# Side-chain swaps in an antibody Fv against a Bradyrhizobium neutral endopeptidase

The starting design is an antibody Fv that meets its target through the loops of both its heavy and light chains. The target is a Bradyrhizobium neutral endopeptidase, or possibly one domain of it.

Target: MSDPVSTIFEKASVKQGTEMTEAILSIDAFIEGNNQRAPLQIIVFAPERTDQSEYACLVRAPSLLGPDKLIYGIDQEQAKSLAIGFVKRLLKDKRLVDGSGKALKF

Starting design: VH: EVKLEESGGGLVQPGGSLKLSCAASGFTFSKYFMSWVRQTPDKRLELVAATRGRGSSAYYPDSVKGRFTISRDRAKNTLYLQMSSLKSEDTAMYYCTRGGVHFGQPFAYWGQGTLVTVSA VL: DIVMTQSQKFMSTSVGDRVTVTCKASQNIHFLLAWYQQKPGQSPKGLIYSADIRHSGVPDRFIGSGSGTDFTLTISNVQSGDLAEYFCQQGYSTPFTFGAGTKLELK

Predicted structure:
């Protein structure tokens, strides 16, 4: 099961009373273009149960997305796979480099 | 095979009410984004109600908010749209839709539609 | 609301030609664009999702492309069965909104 990204809501990063779980993906890099490098930070958090029938991963990417997004799945593995797949798709057309300008592959 | 069959459309006067049904089969009903999308006579498409998961969470655009209610009956595998305070602008073909399993796919499957005509 | 603009209401073409339908979003929607085909007398049918991925059963001659604000649907080797109206739709922000449609006519 999947939801459109925009229906995942622009929530505060976590629910009140729920602790943030471990990151399952962390990218700290730069997007390179037109002889400039813009900082890029992306964090995908481990899936959390949101109700009886679904799980969600929080995706934080302030420079690309602004507010945090929730990616839902029917179980933990689907939510994780969809969240990582979303990030891969989001970065498809972008040139990523480290602080020295060396190309990164994701 | 995903199957969506709408019913309940008809002719109604302004201010009236109508309840649409969508019989669903071929998938686990409660796991999918589901919605009602209407097509007006000029062919424009507009989302008018949507729900995710168990149906406790619903979205409505301002054009119908407070007048339309989406709901589910899981035992019957049926999606509903309760429409009230109907206006001539609500005249349209109403489609039941189910989301897909990929990003950007909120209306992956469509029923055949049921016609609602609001006319004095 | 995000406005989706399909600047051509009608497009005329011939069997075997290549035609390109355009769609412009009023703000960045990244890759979250879908295309739908509606043949006369039928309901809309999902054609492309995520800007460039074909729905199951859709022939390879239908090619979606674009990101950000500018998107295209290219139909190569147009067939008589492609006579339909084509709608784009953004899935980035509620309300999800559609373009006004582009009707493809043969001749």
């Amino acid at each position: 099961m999947s939801d459109p990204v925009s229906t995942i809501f622009e929530k505060a990063s976590v629910k009140q009373g729920t602790e943030m779980t471990e990151a399952i993906l962390s990218i700290d890099a730069f997007i390179e273009g037109n002889n400039q490098r813009a900082p890029l930070q992306i964090i995908v958090f481990a899936p959390e149960r949101t109700d009886q029938s679904e799980y969600a991963c929080l995706v934080r990417a302030p420079s690309l997305l602004g507010p945090d997004k929730l990616i839902y799945g029917i179980d933990q593995e689907q939510a994780k796979s969809l969240a990582i797949g979303f990030v891969k798709r989001l970065l498809k057309d972008k040139r990523l480099v480290d602080g020295s300008g060396k190309a990164l592959k994701f | 095979e995903v199957k969506l069959e709408e019913s309940g459309g008809g002719l109604v006067q302004p201010g009236g009410s109508l309840k649409l049904s969508c019989a669903a089969s071929g998938f686990t009903f409660s796991k999918y984004f589901m919605s009602w999308v209407r097509q007006t006579p000029d062919k424009r498409l507009e989302l008018v109600a949507a729900t995710r998961g168990r149906g406790s969470s619903a979205y409505y655009p301002d054009s119908v908010k407070g007048r339309f209610t989406i709901s589910r009956d899981r035992a019957k595998n049926t999606l509903y749209l309760q429409m009230s305070s109907l206006k001539s602008e609500d005249t349209a073909m109403y489609y039941c839709t189910r989301g897909g399993v990929h990003f950007g796919q909120p209306f992956a499957y469509w029923g055949q539609g049921t016609l609602v005509t609001v006319s004095a | 609301d995000i406005v989706m603009t399909q600047s051509q209401k009608f497009m005329s073409t011939s069997v075997g030609d290549r035609v390109t339908v355009t769609c412009k979003a009023s703000q960045n929607i990244h890759f979250l664009l879908a295309w739908y085909q509606q043949k006369p007398g039928q309901s809309p049918k999902g054609l492309i999702y995520s800007a460039d991925i074909r729905h199951s059963g859709v022939p390879d001659r239908f090619i979606g492309s674009g990101s950000g604000t500018d998107f295209t649907l290219t139909i190569s080797n147009v067939q008589s069965g492609d006579l339909a109206e084509y709608f784009c739709q953004q899935g980035y922000s509620t309300p999800f909104t559609f373009g006004a449609g582009t009707k493809l006519e043969l001749k």

Numbering runs sequentially along each chain. All structures and binding changes here are computed, and none has been confirmed by measurement.

Heavy F103 lies against target V5, I71, L82, G85 and F86. Beside it, light F31 covers target F86, R89 and L90, while light D52 forms salt bridges with target R89 and K92. Heavy R52 pairs with target D3 and E54, and heavy F33 and light F96 rest on the target's N-terminal stretch. Each variant is built on, and compared with, the best design so far, called the reference.

## Light L32→F

Light L32→F greatly weakens predicted binding. The leucine, in CDR-L1, rests against target V5, and with phenylalanine the complex cannot be modelled reliably. Both side chains are hydrophobic, so the larger, rigid ring may simply not fit.

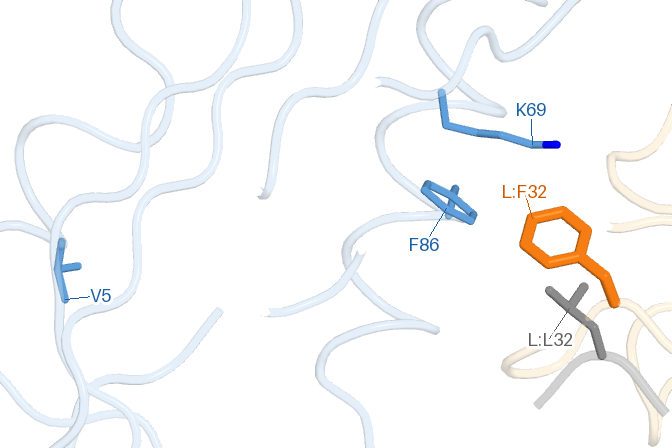
Light L32→F near target V5, K69 and F86, with the old side chain gray, the new one orange and target residues blue. Each close-up shows one of several predicted models, with close polar atoms joined by dashes; the description keeps to bonds found in a majority of the models.

## Heavy V101→T

Swapped into the reference, heavy V101→T hardly alters predicted binding. This CDR-H3 valine only grazes target M1, S2 and L82, and the similarly shaped threonine grazes target D3. So loose a contact probably gains little from a hydroxyl, and the valine stays.

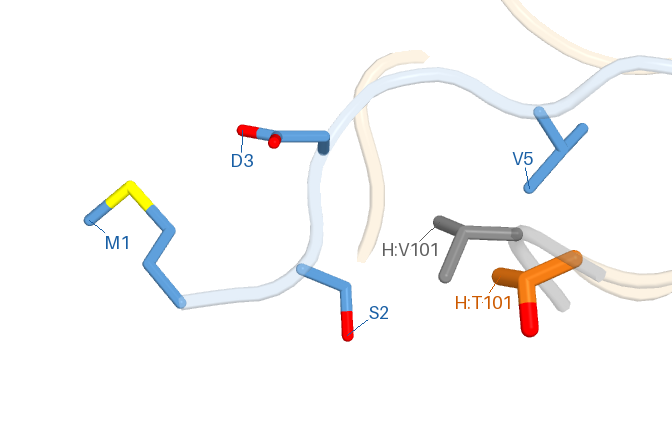
Heavy V101→T near target M1, S2, D3 and V5.

## Heavy R52→K and G100→T, light D52→I and Y92→Q

This variant is predicted to reduce affinity sharply, and it has no dependable placement on the target. Isoleucine cannot replace the salt bridges from light D52 to target R89 and K92, and lysine may not bridge target D3 and E54 as heavy R52 does. Heavy G100 brushes target S2, and light Y92 hydrogen-bonds to target S6 through its backbone. No single swap can be blamed.

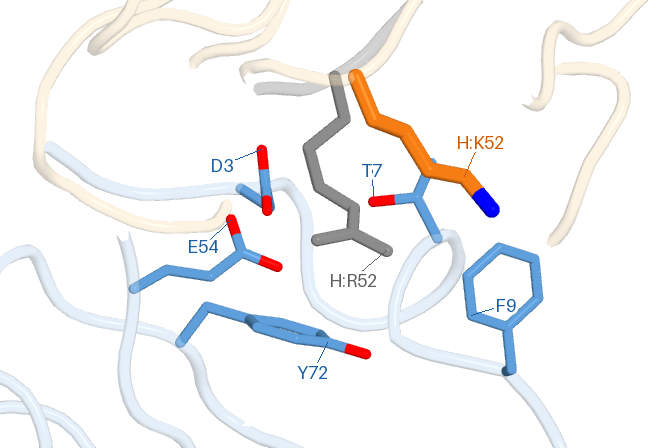
Heavy R52→K near target D3, E54 and Y72, with the variant laid onto the earlier pose.

## Heavy H102→R, light L32→F, A51→S and G91→P

With these swaps, the modelled binder appears to bind far less tightly, and its position becomes uncertain. Heavy H102, light A51 and light G91 touch the target only faintly in the reference. Light L32→F, already damaging alone, could explain the loss, so little can be learned about the others.

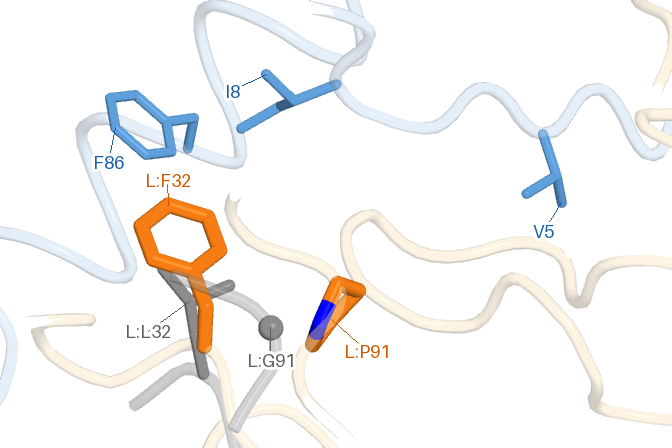
Light L32→F and G91→P near target V5, I8 and F86.

## Light H30→Y

Light H30→Y makes predicted binding weaker. The CDR-L1 histidine hydrogen-bonds to the backbone of target L64 and lies against target L64 and L90. Tyrosine, in a different pose, contacts target L64 and L65 and bonds to the backbone of L65 and G66. Its longer reach seems to trade the original hold for a less favorable one.

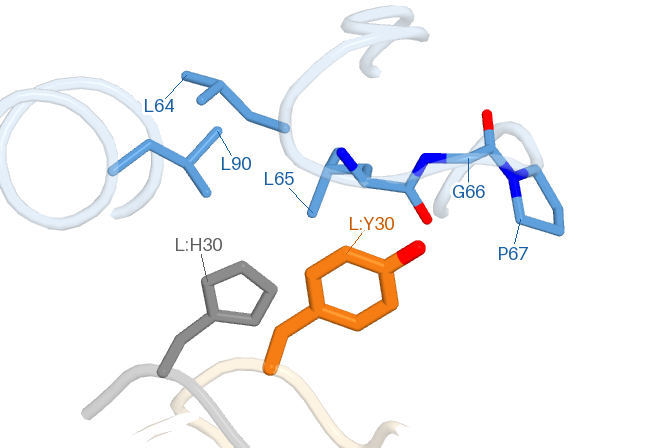
Light H30→Y near target L64, L65, G66 and L90.

## Light F31→W

Light F31→W leaves predicted binding essentially unchanged. Tryptophan covers the same helical patch as phenylalanine, target F86, R89 and L90. The pose shifts, however, and light D52 loses its salt bridge to target R89, which may offset any benefit from the larger ring. Phenylalanine stays.

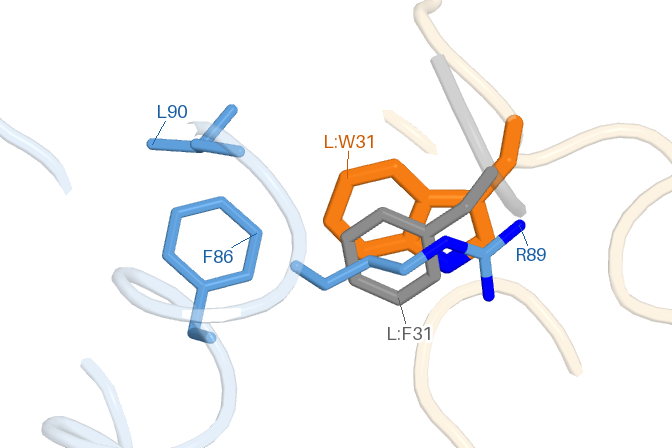
Light F31→W against target F86, R89 and L90.

## Heavy R52→K, G53→T and F103→L, light G91→R

Swapped into the reference, these changes severely impair predicted binding, and no trustworthy complex emerges. Leucine offers less surface than heavy F103 to the patch around target L82 and F86, and light G91→R puts a long, charged side chain near target V5 and S6. Heavy R52's salt bridges are also at risk, whereas heavy G53 has no lasting contact to lose. These effects cannot be separated.

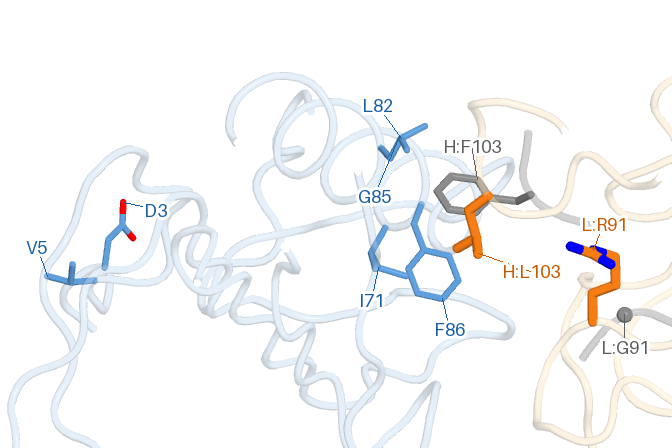
Heavy F103→L and light G91→R near target V5, I71, L82 and F86.

## Heavy H102→Y, light H30→W, S50→Y and Y92→Q

This combination is computed to lower affinity greatly, leaving the binding mode unresolved. Large aromatics replace heavy H102 near target S2, light H30 beside target L64, and light S50, whose backbone bonds to target R89. Crowding is plausible, but light Y92 also loses its ring near target S6, and the cause remains open.

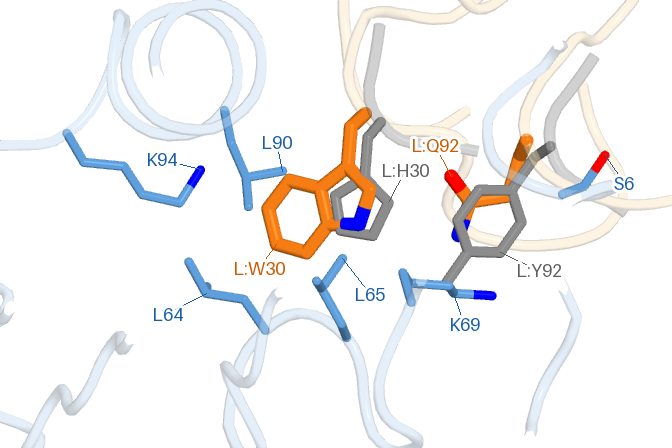
Light H30→W and Y92→Q near target S6, L64, L65 and L90, with the variant laid onto the earlier pose.

## Heavy F33→Y and S57→M, light D52→K and Y92→H

With these swaps, the binder is expected to bind much less tightly, and it cannot be placed with confidence. Light D52→K sets a positive charge opposite target R89 and K92, where repulsion is likely. Yet heavy F33, against target P4 and T7, changes too, as do light Y92 and the noncontacting heavy S57, so charge reversal is only a suspect.

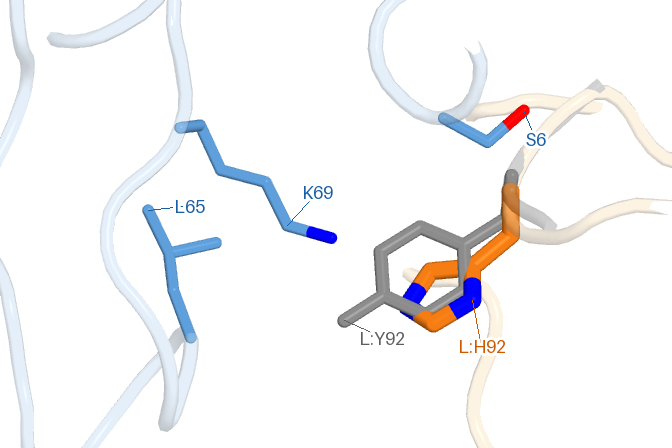
Light Y92→H near target S6, L65 and K69, with the variant laid onto the earlier pose.

## Heavy R52→F

Heavy R52→F makes predicted binding little different. The CDR-H2 arginine's salt bridges to target D3 and E54 disappear, but phenylalanine lies against target E54 and Y72. As the pose shifts, the backbone of heavy G53 bonds to target E54 and heavy R54 meets target S53. These contacts may compensate for the lost charge. Arginine stays.

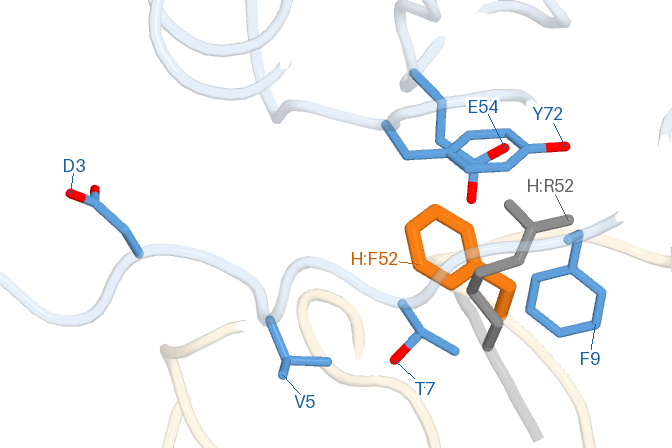
Heavy R52→F near target D3, E54 and Y72.

## Heavy F103→Y

Heavy F103→Y strengthens predicted binding. In a shifted pose, the CDR-H3 ring keeps its contacts with target L82, G85 and F86 and meets I8 in place of V5 and I71. Tyrosine also hydrogen-bonds to the backbone of target G85 and F86. The gain probably comes from adding a polar anchor while preserving hydrophobic contact. This variant becomes the reference.

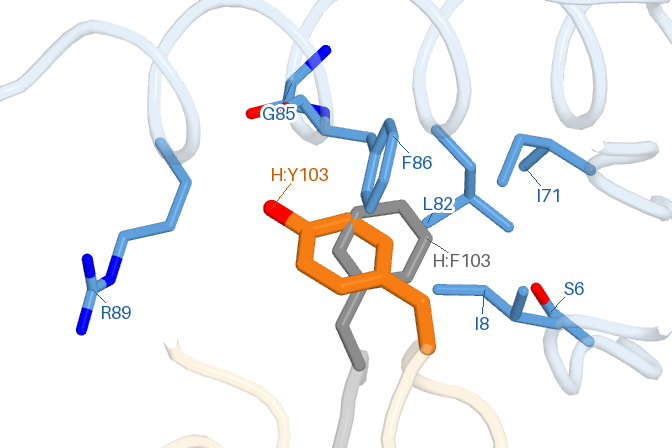
Heavy F103→Y among target I8, I71, L82, G85 and F86.

## Heavy K31→S

Swapped into the new reference, heavy K31→S impairs predicted binding. The CDR-H1 lysine lies against target I74, whereas the short serine only skims target P4 as the pose shifts. The lost contact may matter in this setting, and the swap is not kept.

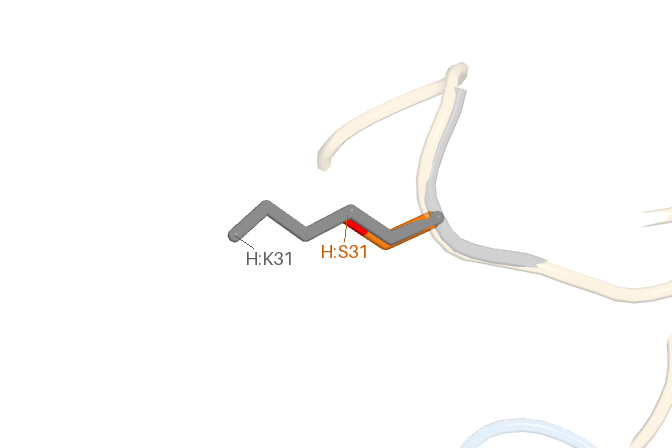
Heavy K31→S, with the old binder laid onto the new pose and no target residue close enough to draw.

## Heavy K31→S and H102→S, light H30→Q and Y92→L

Together these swaps are predicted to enhance affinity. Light Q30 preserves histidine's backbone bond to target L64 and its contacts with L64 and L90, and its amide adds a hydrogen bond to target K94. Light Y92, which in the reference contacts and hydrogen-bonds to target L65 and K69, gives way to a leucine that simply rests on L65.

Heavy S31 now meets target E54, and heavy position 102 stays peripheral, brushing target L82 instead of S6. With the shift in pose, light L32 gains target F86 and heavy F33 loses target T7. No swap can take sole credit, and since heavy K31→S was unfavorable alone, its cost is either outweighed or dependent on context. This variant becomes the reference, carrying all four swaps forward.

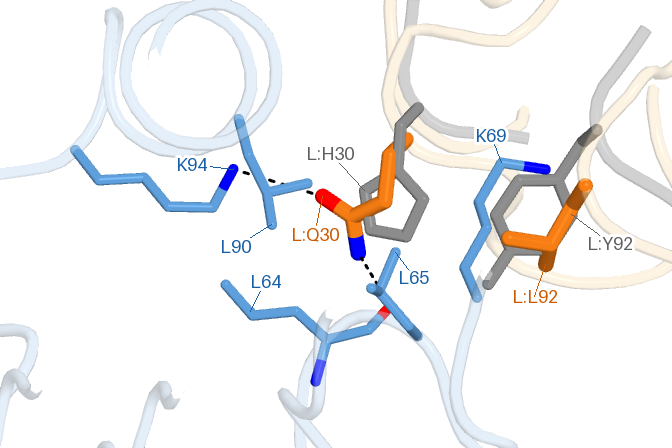
Light H30→Q and Y92→L near target L64, L65, K69, L90 and K94.

## Heavy G55→R

With heavy G55→R, the modelled binder appears to bind about as tightly. The CDR-H2 glycine has no stable contact, and arginine only just reaches target T50 and D51. The pose shifts and the backbone of heavy R54 bonds to target D51, but these edge contacts seem to add little. Glycine stays.

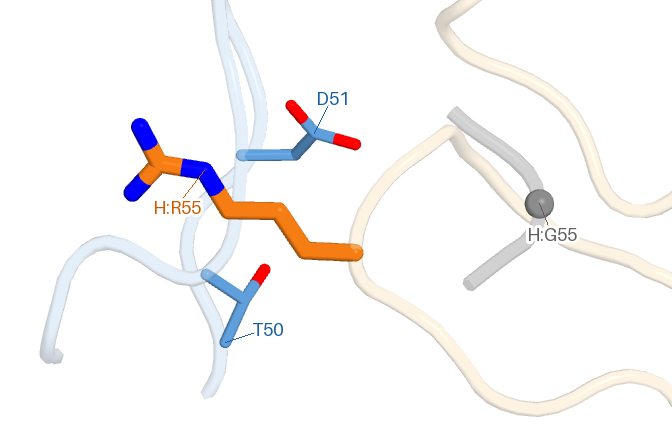
Heavy G55→R near target T50 and D51, with the old binder laid onto the new pose.

## Light L92→F

Light L92→F makes little difference to predicted binding. Both side chains at this CDR-L3 position rest on target L65, and in a shifted pose the phenylalanine's backbone also bonds to target K69. Leucine apparently supplies enough hydrophobic surface, and it is retained.

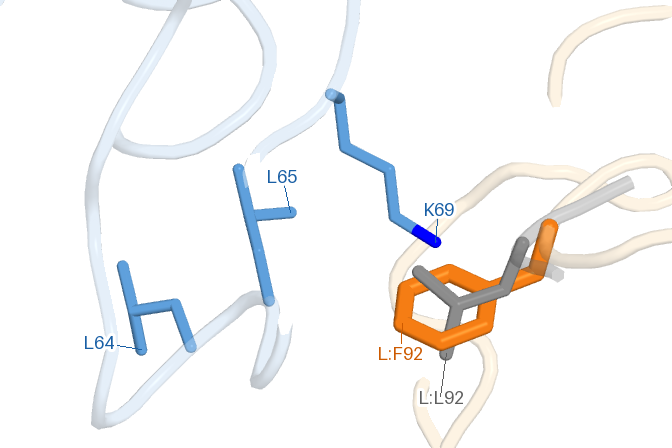
Light L92→F near target L64, L65 and K69.

## Light F31→E

Light F31→E greatly weakens predicted binding, leaving no reliable model of the complex. Glutamate might seem a natural partner for target R89, but it replaces a ring that also covers target F86 and L90. Given that tryptophan was tolerated, this patch seems to need broad nonpolar contact more than a complementary charge.

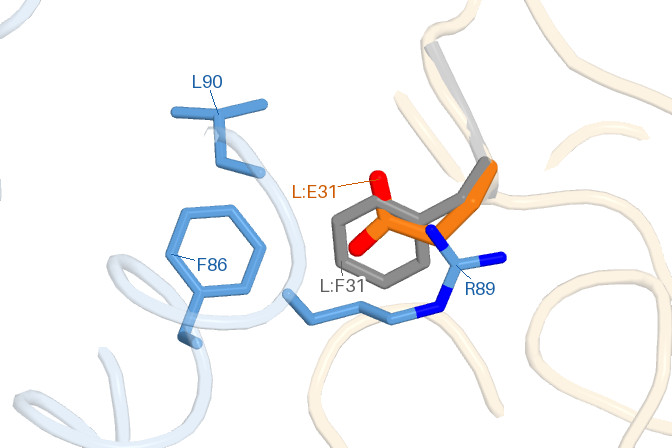
Light F31→E near target F86, R89 and L90, with the variant laid onto the earlier pose.

## Heavy R54→S

Swapped into the reference, heavy R54→S scarcely alters predicted binding. The arginine by now only brushes target D51 and Q52, and serine brushes target E54, so there is probably little to lose. In the shifted pose, heavy S31 and Y32 reach target V5 and heavy V101 reaches P4, while heavy Y103 loses target I71. The reference is retained.

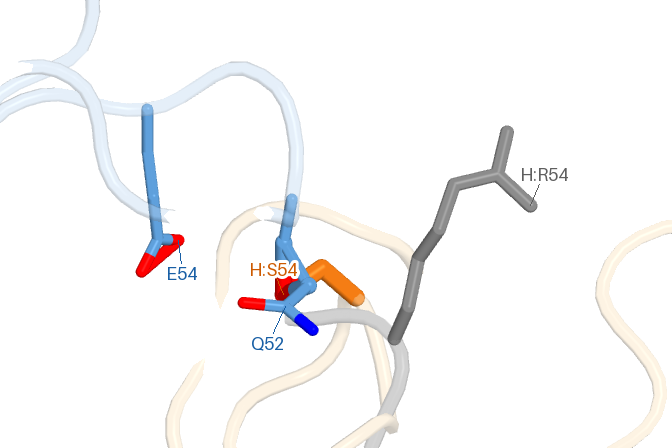
Heavy R54→S near target Q52 and E54, with the old binder laid onto the new pose.

## The final design and what the target favors

The best design carries heavy K31→S, H102→S and F103→Y with light H30→Q and Y92→L. It is predicted to bind far better than the start, through a confidently modelled interface.

Final design: VH: EVKLEESGGGLVQPGGSLKLSCAASGFTFSSYFMSWVRQTPDKRLELVAATRGRGSSAYYPDSVKGRFTISRDRAKNTLYLQMSSLKSEDTAMYYCTRGGVSYGQPFAYWGQGTLVTVSA VL: DIVMTQSQKFMSTSVGDRVTVTCKASQNIQFLLAWYQQKPGQSPKGLIYSADIRHSGVPDRFIGSGSGTDFTLTISNVQSGDLAEYFCQQGLSTPFTFGAGTKLELK

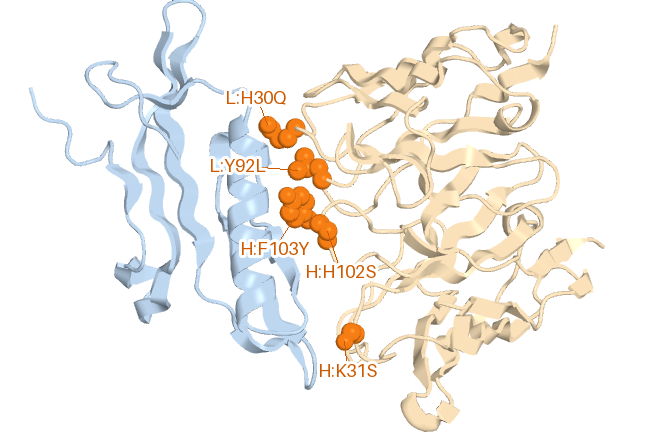
The final complex, with the target pale blue, the binder pale orange and side chains that differ from the start as orange spheres.

The predictions favor aromatic cover over the target's helical patch. Tyrosine at heavy 103 lies against target I71, L82, G85 and F86 and bonds to the backbone of G85. Phenylalanine or tryptophan at light 31 covers target F86, R89 and L90, with leucine at light 32 adjoining F86.

Around this core, the favored design has glutamine at light 30, bonding to target L64 and K94, and leucine or phenylalanine at light 92, against target L65. Light D52 pairs with target R89, and the backbone of light G91 bonds to target K69. Heavy 52 accepts arginine or phenylalanine beside target E54 and Y72, while heavy 54, 55 and 101 tolerate the swaps tried singly.

The predictions argue against glutamate at light 31, phenylalanine at light 32, tyrosine at light 30, and serine at heavy 31 without its accompanying swaps. Removing the negative charge at light 52 also looks risky, though that was tested only in combinations.